The target is the C-terminal domain-containing protein of sporulation initiation factor Spo0A from unclassified Anaerotruncus: MTTVESQIYEFLRKGGKEFKALSCAIMVMERLLFEEKKSIYDIQVTKDIYPEVVKLMGGGPASVTRNIARAARKCWKSQEAQIREKVIGEPCEDMHAPRDLILYLAVYAHFGIPYYEAIRKFPGDFG

The starting design, a minibinder of 73 residues: EPSFFAYLSLFLDVISAVKLDGMSEDEAIKKYIKKVAKSKNPRKRAVVEESDEEDLKEELRKLLKEFDEDDDE

Co-folded model of the target and the binder:
């Protein structure tokens, strides 16, 4: 496992309930994109992802939303340079929405390469 | 070499079967190991193909236990 993948994995696995919620959201997104072949533009996290996370973890939609937002902010602030270089792969503005991080990490989880490289090399794998 | 994200994907299939469908742990683990072994995604197949099956099952049981544990320390 690469240093970037190892650091993100440890952060997601061992970060308590909020990072478990983010991990679930990432894997639900990966499934929607690559198993169900949904277009990136058709996926709404509050409609398509967070209800599935509630089913897996319990609690409610508000709790899941807050936990994911907190985890995403912490992940971005602590890993920004590595995420920009290894997960996203091109310059981008500051990340303000958890949806974007969930998307980038889901594509990275599937291909093991940066997001912009993946969409360029494997456009037929996206819905 | 297996990806930890591919392990996580297999684990999420297993935990959803256990928690949402009422499947036993052993049944869910067996089912989803078979499913991953037939996946079109070679990064996912590597989880099963590059692992001893009994070690993989034990790791999945460990992850199921850790997922439900509180971090109250």
């Amino acid at each position: 496992m690469t240093t970037v993948e190892s650091q993100i994995y440890e952060f997601l696995r061992k970060g308590g309930k909020e990072f478990k919620a983010l991990s679930c959201a990432i894997m639900v997104m990966e499934r929607l994109l690559f198993e169900e072949k949904k277009s990136i533009y058709d996926i709404q996290v509050t409609k398509d992802i967070y209800p599935e996370v509630v089913k897996l973890m319990g609690g409610g939609p508000a709790s899941v939303t807050r936990n994911i937002a907190r985890a995403a902010r912490k992940c971005w602030k602590s890993q920004e340079a590595q995420i920009r270089e290894k997960v996203i792969g091109e310059p981008c503005e500051d990340m303000h929405a958890p949806r974007d991080l969930i998307l980038y990490l889901a594509v990275y989880a599937h291909f093991g390469i940066p997001y912009y490289e993946a969409i360029r090399k494997f456009p037929g794998d996206f819905g | 070499e297996p990806s930890f994200f591919a392990y996580l994907s297999l684990f999420l299939d297993v935990i959803s079967a256990v928690k949402l469908d009422g499947m036993s742990e052993d049944e869910a683990i067996k089912k989803y190991i078979k499913k991953v072994a037939k996946s079109k995604n070679p990064r996912k197949r590597a989880v099963v193909e590059e692992s001893d099956e009994e070690d993989l099952k034990e790791e999945l049981r460990k992850l199921l236990k850790e997922f439900d544990e509180d971090d109250d320390e």

The structures here are computed models, and whether each change helped or hurt binding is likewise a computational prediction that no experiment has confirmed.

The first candidate carried F67→L/D71→E, with the starting design as the incumbent. In the incumbent, the binder's F67, on helix 4, made a backbone hydrogen bond to the target's K20 and packed against the target's K20 and C24. The binder's D71, in a loop, only grazed the target's K17. The pair was a poorer predicted binder, so the incumbent stayed. The model did not place the new side chains reliably, so there were no new contacts to read. Leucine lacks phenylalanine's aromatic ring and may have filled the site less well, but the two changes were not separated.

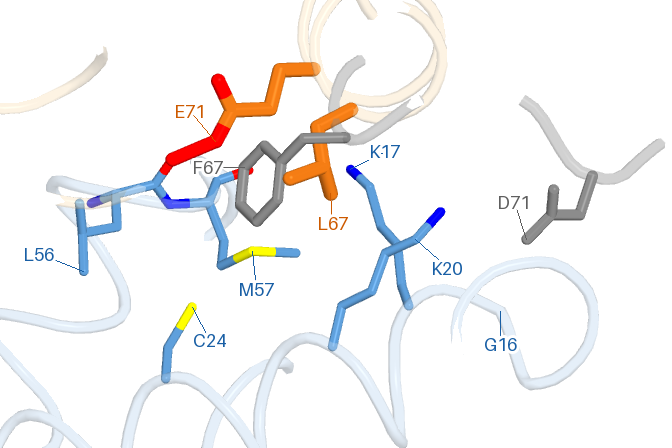
F67→L and D71→E on the binder, with the old side chains in gray, the new ones in orange and the target's residues, including K17, K20 and C24, in blue. Only one of the repeated predictions is pictured each time, with dashes for its possible hydrogen bonds; the text follows the consensus of the predictions, so the two can differ.

The next candidate was L12→H, a single change on the binder's helix 1. L12 had packed against the target's C24 and M27. The change was predicted to be strongly beneficial, and L12→H became part of the incumbent. H12 itself packed only against the target's M27, so its own contacts do not explain the gain. Elsewhere, the binder's F4 now packed on the target's S6, and the binder's R43 formed a side-chain hydrogen bond to the backbone of the target's A109. These may account for some of it.

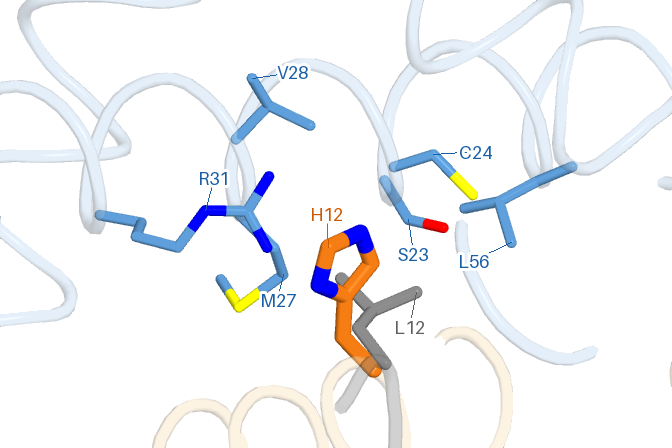
L12→H on the binder, beside the target's C24 and M27.

N41→S came next, in a binder loop. The side chain of N41 had made hydrogen bonds to the target's H110, one of them to its backbone. This candidate was predicted to bind more weakly, and the incumbent was kept. S41 held no steady contact with the target, and the backbone hydrogen bond from the binder's F4 to the target's E5 also disappeared. Serine is shorter than asparagine and probably could not reach H110 in the same way.

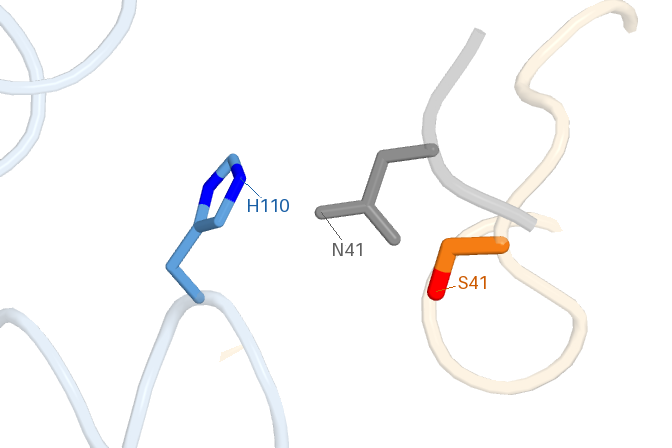
N41→S on the binder, beside the target's H110.

The following candidate combined F5→E/S9→F, both on the binder's helix 1. F5 had made a backbone hydrogen bond to the target's E5 and packed against the target's E5, I8, Y108 and A109, while S9 had only skimmed the target's M27 and E30. Together the changes were expected to reduce affinity greatly, and the incumbent stood. Neither new side chain was placed with confidence. A negative charge at binder position 5 would sit poorly among hydrophobic residues and near the target's acidic E5, though S9→F may have contributed too.

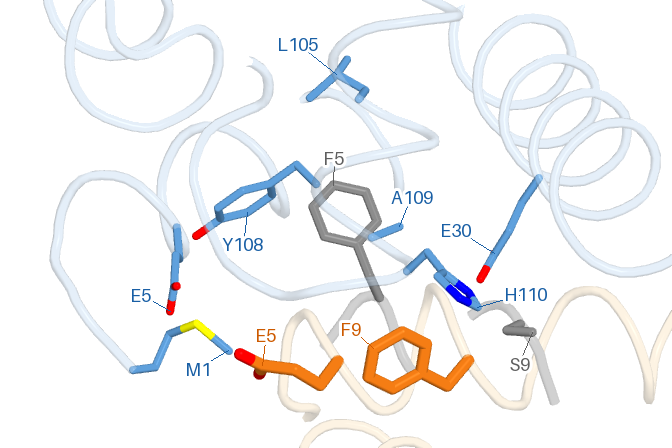
F5→E and S9→F on the binder, with target residues including E5, E30, Y108 and A109.

K19→V/F67→L was tried next. The binder's K19, on helix 1, had packed on the target's L56. F67 had kept its backbone hydrogen bond to the target's K20 and packed on K20, C24 and M57. The candidate scored far below the incumbent, which was retained. The new side chains had no dependable placement. Valine is shorter than lysine and leucine has no ring, so either site may have lost packing; the result cannot be divided between them.

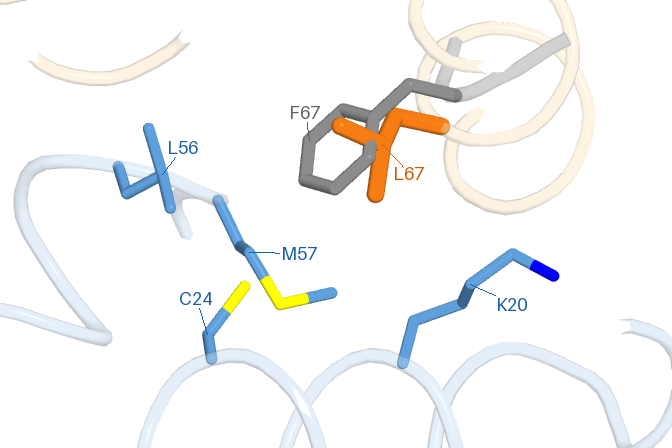
F67→L on the binder, beside the target's K20, C24, L56 and M57.

Another pair on helix 1 followed: F5→H/L20→S. F5 had the contacts already described, and the binder's L20 had packed on the target's K55 and L56. This was a much poorer predicted binder, and the incumbent did not change. No trustworthy contacts could be read for H5 or S20. Both replacements are more polar than the residues they displaced, which probably suited these packing sites badly, but their effects remain mixed.

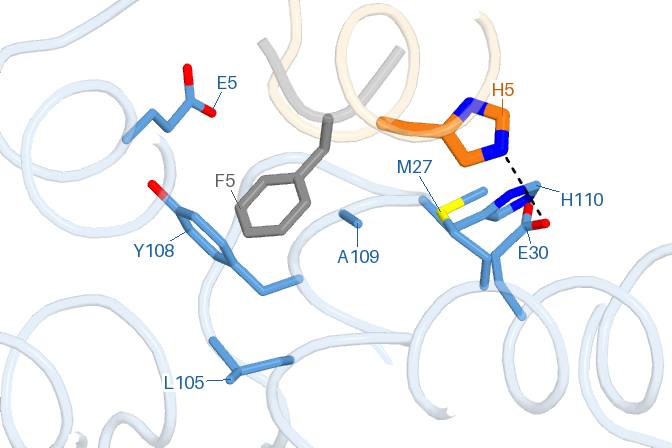
F5→H on the binder, with target residues including E5, Y108 and A109.

N41→M then stood alone. N41 was still making its side-chain hydrogen bonds to the target's H110. The change was predicted to be strongly deleterious, and N41 remained in the incumbent. The model gave no reliable position for M41. Methionine has no amide group, so it probably could not replace the hydrogen bonding of asparagine.

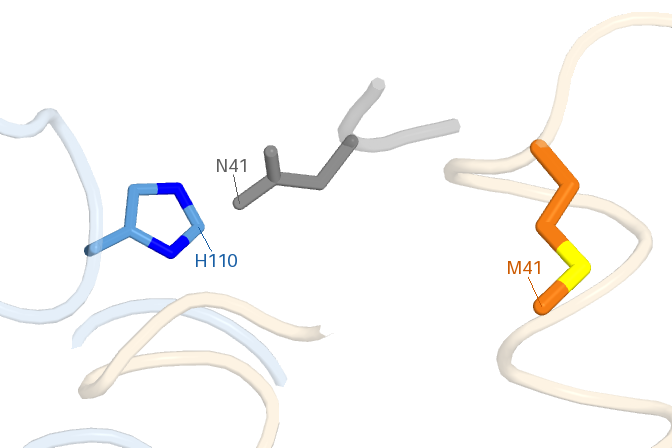
N41→M on the binder, laid onto the earlier design's pose, beside the target's H110.

L8→V/L63→W paired a change on helix 1 with one on helix 4. The binder's L8 had packed against the target's Y9 and M27, and its L63 against the target's R13. The candidate scored below the incumbent, so neither change was carried forward. V8 kept both of its neighbors, and W63 kept R13 while adding the target's Y9. Local packing therefore does not explain the result. One hydrogen bond from the binder's N41 to the target's H110 was lost, which may have mattered.

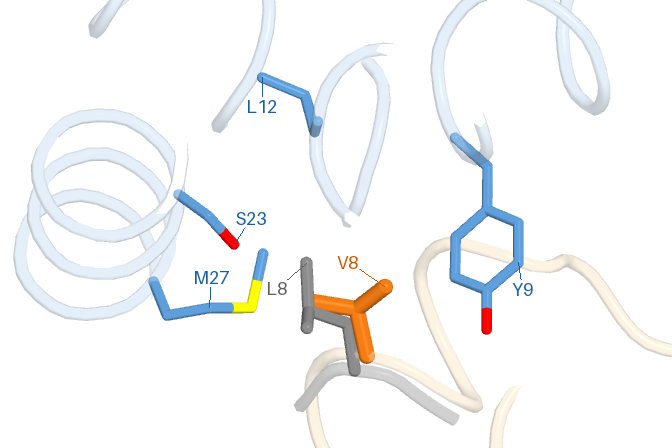
L8→V on the binder, beside the target's Y9, L12, S23 and M27.

H12→V/N41→D altered two positions already met. H12 had packed on the target's M27, and N41 had been hydrogen bonded to the target's H110. The pair was predicted to bind far more weakly, and the incumbent held. V12 packed on the target's C24 and M27, but D41 only brushed H110. The binder's L8 gained packing on the target's S23, and its D70 gained a backbone hydrogen bond to, and packing on, the target's K17. Against this, F4 lost S6, R43 lost its hydrogen bond to the backbone of A109, and K44 lost its salt bridge with the target's E30. Those losses plausibly outweighed the gains, but the trial does not show which change caused them.

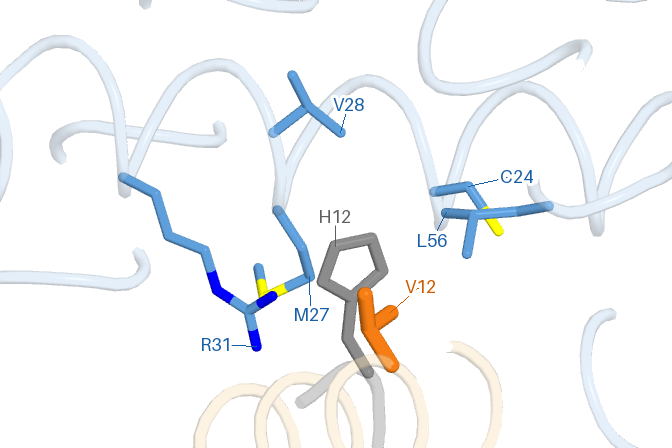
H12→V on the binder, with target residues including C24 and M27.

The next candidate was K35→E/F67→H. The binder's K35, on helix 2, had formed a salt bridge with the target's E35, and F67 had its usual contacts with the target's K20, C24 and M57. The combination was expected to reduce affinity sharply, and the incumbent stayed in place. Neither new side chain had a confident position. The change at 35 put a negative charge where a positive one had faced the target's glutamate, so repulsion is a likely contributor, alongside any effect of histidine at 67.

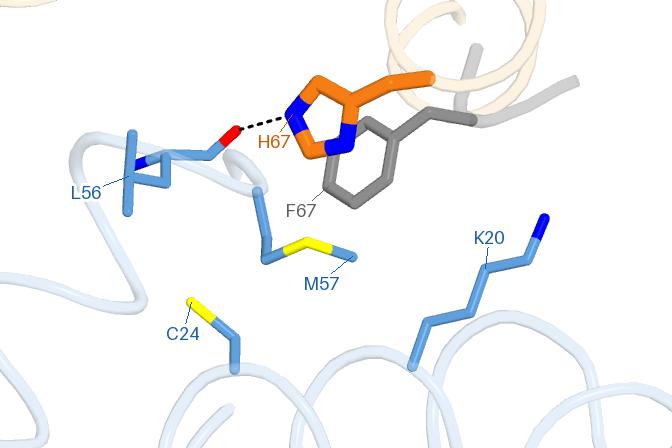
F67→H on the binder, beside the target's K20, C24, L56 and M57.

F4→Q/D21→K came next, both on helix 1. F4 had made a backbone hydrogen bond to the target's E5 and packed on the target's S6 and Y9; D21 had no steady contact with the target. This candidate was a better predicted binder and became the incumbent. Q4 kept the backbone hydrogen bond, packed on E5, S6 and Y9, and added side-chain hydrogen bonds to S6, one of them to its backbone. The binder's R43 also packed on the target's G112. Glutamine's polar side chain probably suits S6 better than a phenyl ring does. K21 touched nothing steadily, yet a contribution from it cannot be excluded.

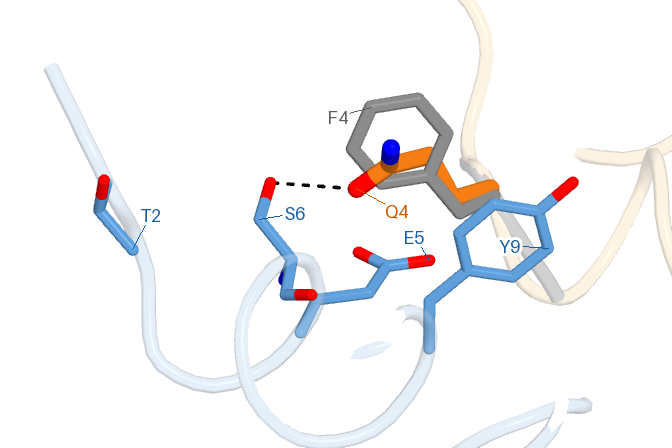
F4→Q on the binder, beside the target's T2, E5, S6 and Y9.

With that incumbent, F5→I/L20→F was tried. F5 now packed on the target's L12 as well as E5, I8, Y108 and A109, and L20 still packed on the target's K55 and L56. The pair was predicted to be strongly deleterious, leaving the incumbent as it was. I5 kept the backbone hydrogen bond to E5 and the packing on E5, Y108 and A109, but lost I8 and L12. F20 kept both its neighbors. The binder's Y7 gained packing on the target's Y9, and its D70 gained packing and a salt bridge with the target's K20, while R43 lost its hydrogen bond to the backbone of A109. The smaller, ringless isoleucine probably filled its site less completely.

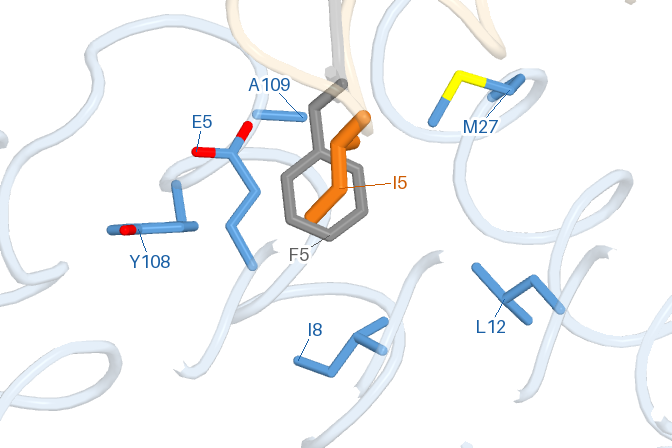
F5→I on the binder, with target residues including E5, I8, L12, Y108 and A109.

F67→Y followed as a single change. F67 had its backbone hydrogen bond to the target's K20 and packed on K20, C24 and M57. The candidate was predicted to bind more weakly, and F67 was kept. Y67 packed only on K20, and its backbone hydrogen bond was gone. The binder's E66 also lost its backbone hydrogen bond to K20, and E59 its salt bridge with the target's R13, although D70 gained a salt bridge with K20. Tyrosine's added hydroxyl may fit poorly beside C24 and M57.

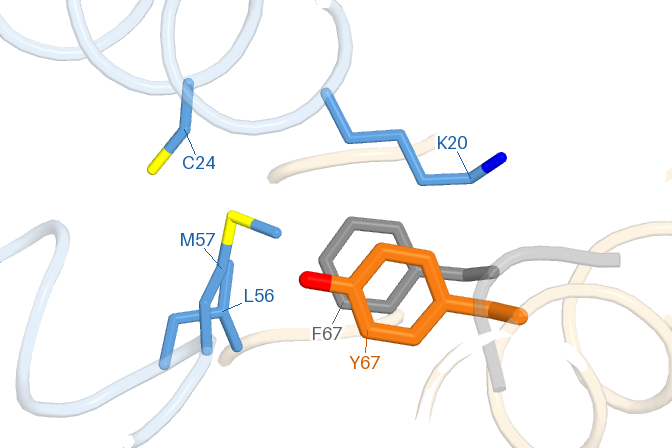
F67→Y on the binder, beside the target's K20, C24, L56 and M57.

F5→R was also tested alone. F5 had the same broad packing on the target's E5, I8, L12, Y108 and A109. The change was expected to reduce affinity greatly, and the incumbent was unchanged. R5 could not be placed confidently. A charged side chain is a poor substitute for a ring among hydrophobic neighbors, and the target's acidic E5 nearby evidently did not compensate in the prediction.

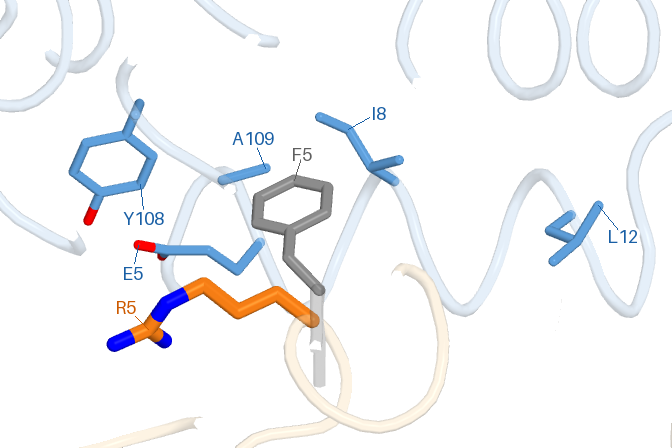
F5→R on the binder, beside the target's E5, I8, L12, Y108 and A109.

Y7→L/S16→T changed two lightly engaged positions on helix 1. Y7 had just grazed the target's Y9, and S16 the target's R31 and L56. The candidate scored above the incumbent and replaced it. L7 still only grazed Y9, while T16 lightly met the target's E52 and L56. Such slight contacts do not explain the gain, nor do they show which change supplied it.

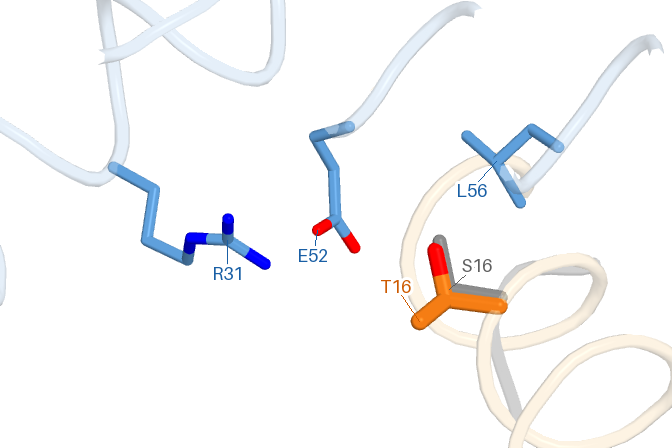
S16→T on the binder, beside the target's R31, E52 and L56.

E1→S altered a loop residue at the binder's start that had no steady contact with the target. It was predicted to be neutral, and the incumbent kept E1. S1 made no steady contact either. The binder's D71 gained a salt bridge with the target's K20, but this brought no clear predicted benefit.

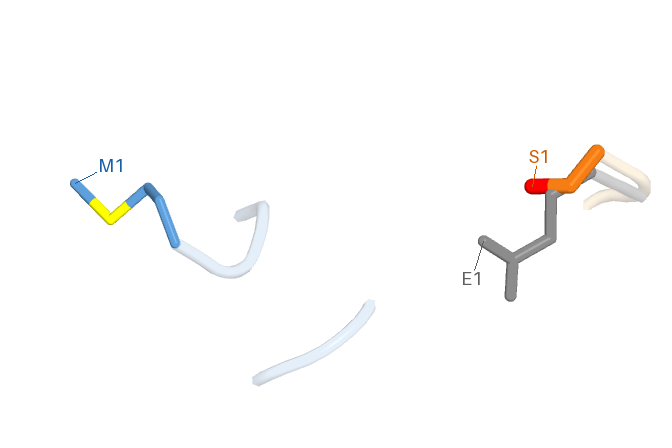
E1→S on the binder, beside the target's M1.

N41→M/D55→E joined a change seen earlier to one on helix 4. N41 was still hydrogen bonded to the target's H110, and D55 had no steady contact. The pair was a far poorer predicted binder, and the incumbent remained. Neither M41 nor E55 was placed reliably. Losing asparagine's hydrogen bonds is a sufficient explanation, since N41→M alone had also scored far below its incumbent, but any effect of D55→E is unknown.

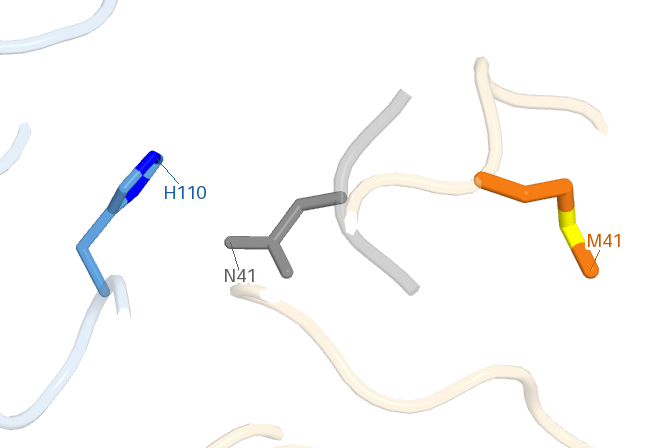
N41→M on the binder, laid onto the earlier design's pose, beside the target's H110.

The best design overall was therefore the incumbent carrying L12→H, F4→Q/D21→K and Y7→L/S16→T, predicted to bind far more tightly than the starting design: EPSQFALLSLFHDVITAVKLKGMSEDEAIKKYIKKVAKSKNPRKRAVVEESDEEDLKEELRKLLKEFDEDDDE

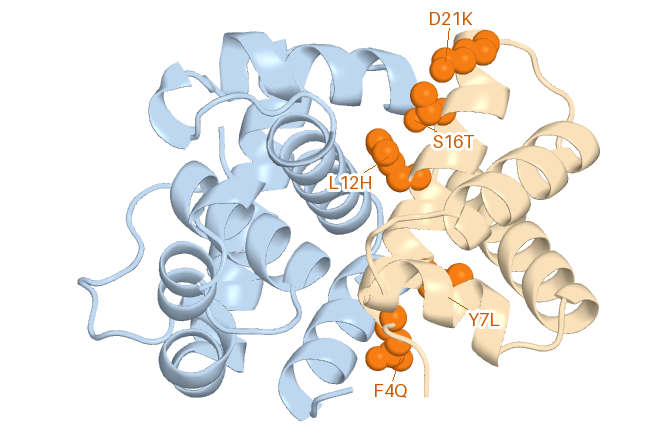
The whole final complex, with the target in pale blue, the binder in pale orange and the side chains that differ from the start as orange spheres.

What this target wants from a binder, as far as the predictions go, begins with phenylalanine at position 5, set among the target's I8, Y9, L12, Y108 and A109. Glutamate, histidine, isoleucine and arginine all fared far worse there, though only arginine was tested alone. Position 67 also favors phenylalanine, against the target's K20, C24 and M57. Tyrosine alone was worse, and leucine and histidine appeared only in losing pairs.

Position 41 favors asparagine, whose side chain hydrogen bonds to the target's H110. Serine and methionine each fared worse alone, and aspartate did so in a pair. Position 12 favors histidine over leucine, for reasons the contacts leave open; valine there was tried only alongside N41→D. At position 4, a polar side chain that can hydrogen bond to the target's S6 looks favorable, with some doubt because D21→K came with it.

Charge should complement the target. In the final model, the binder's K35 and K44 pair with the target's E35 and E30, its R43 with E5, and its E59 and E66 with R13. Of these, only K35 was changed, and only in a pair. The predictions favor avoiding polar or charged replacements at position 5, any loss of asparagine at 41, and a negative charge facing the target's E35. They also caution against judging a change by its own contacts alone, since some of the gains had no visible local cause.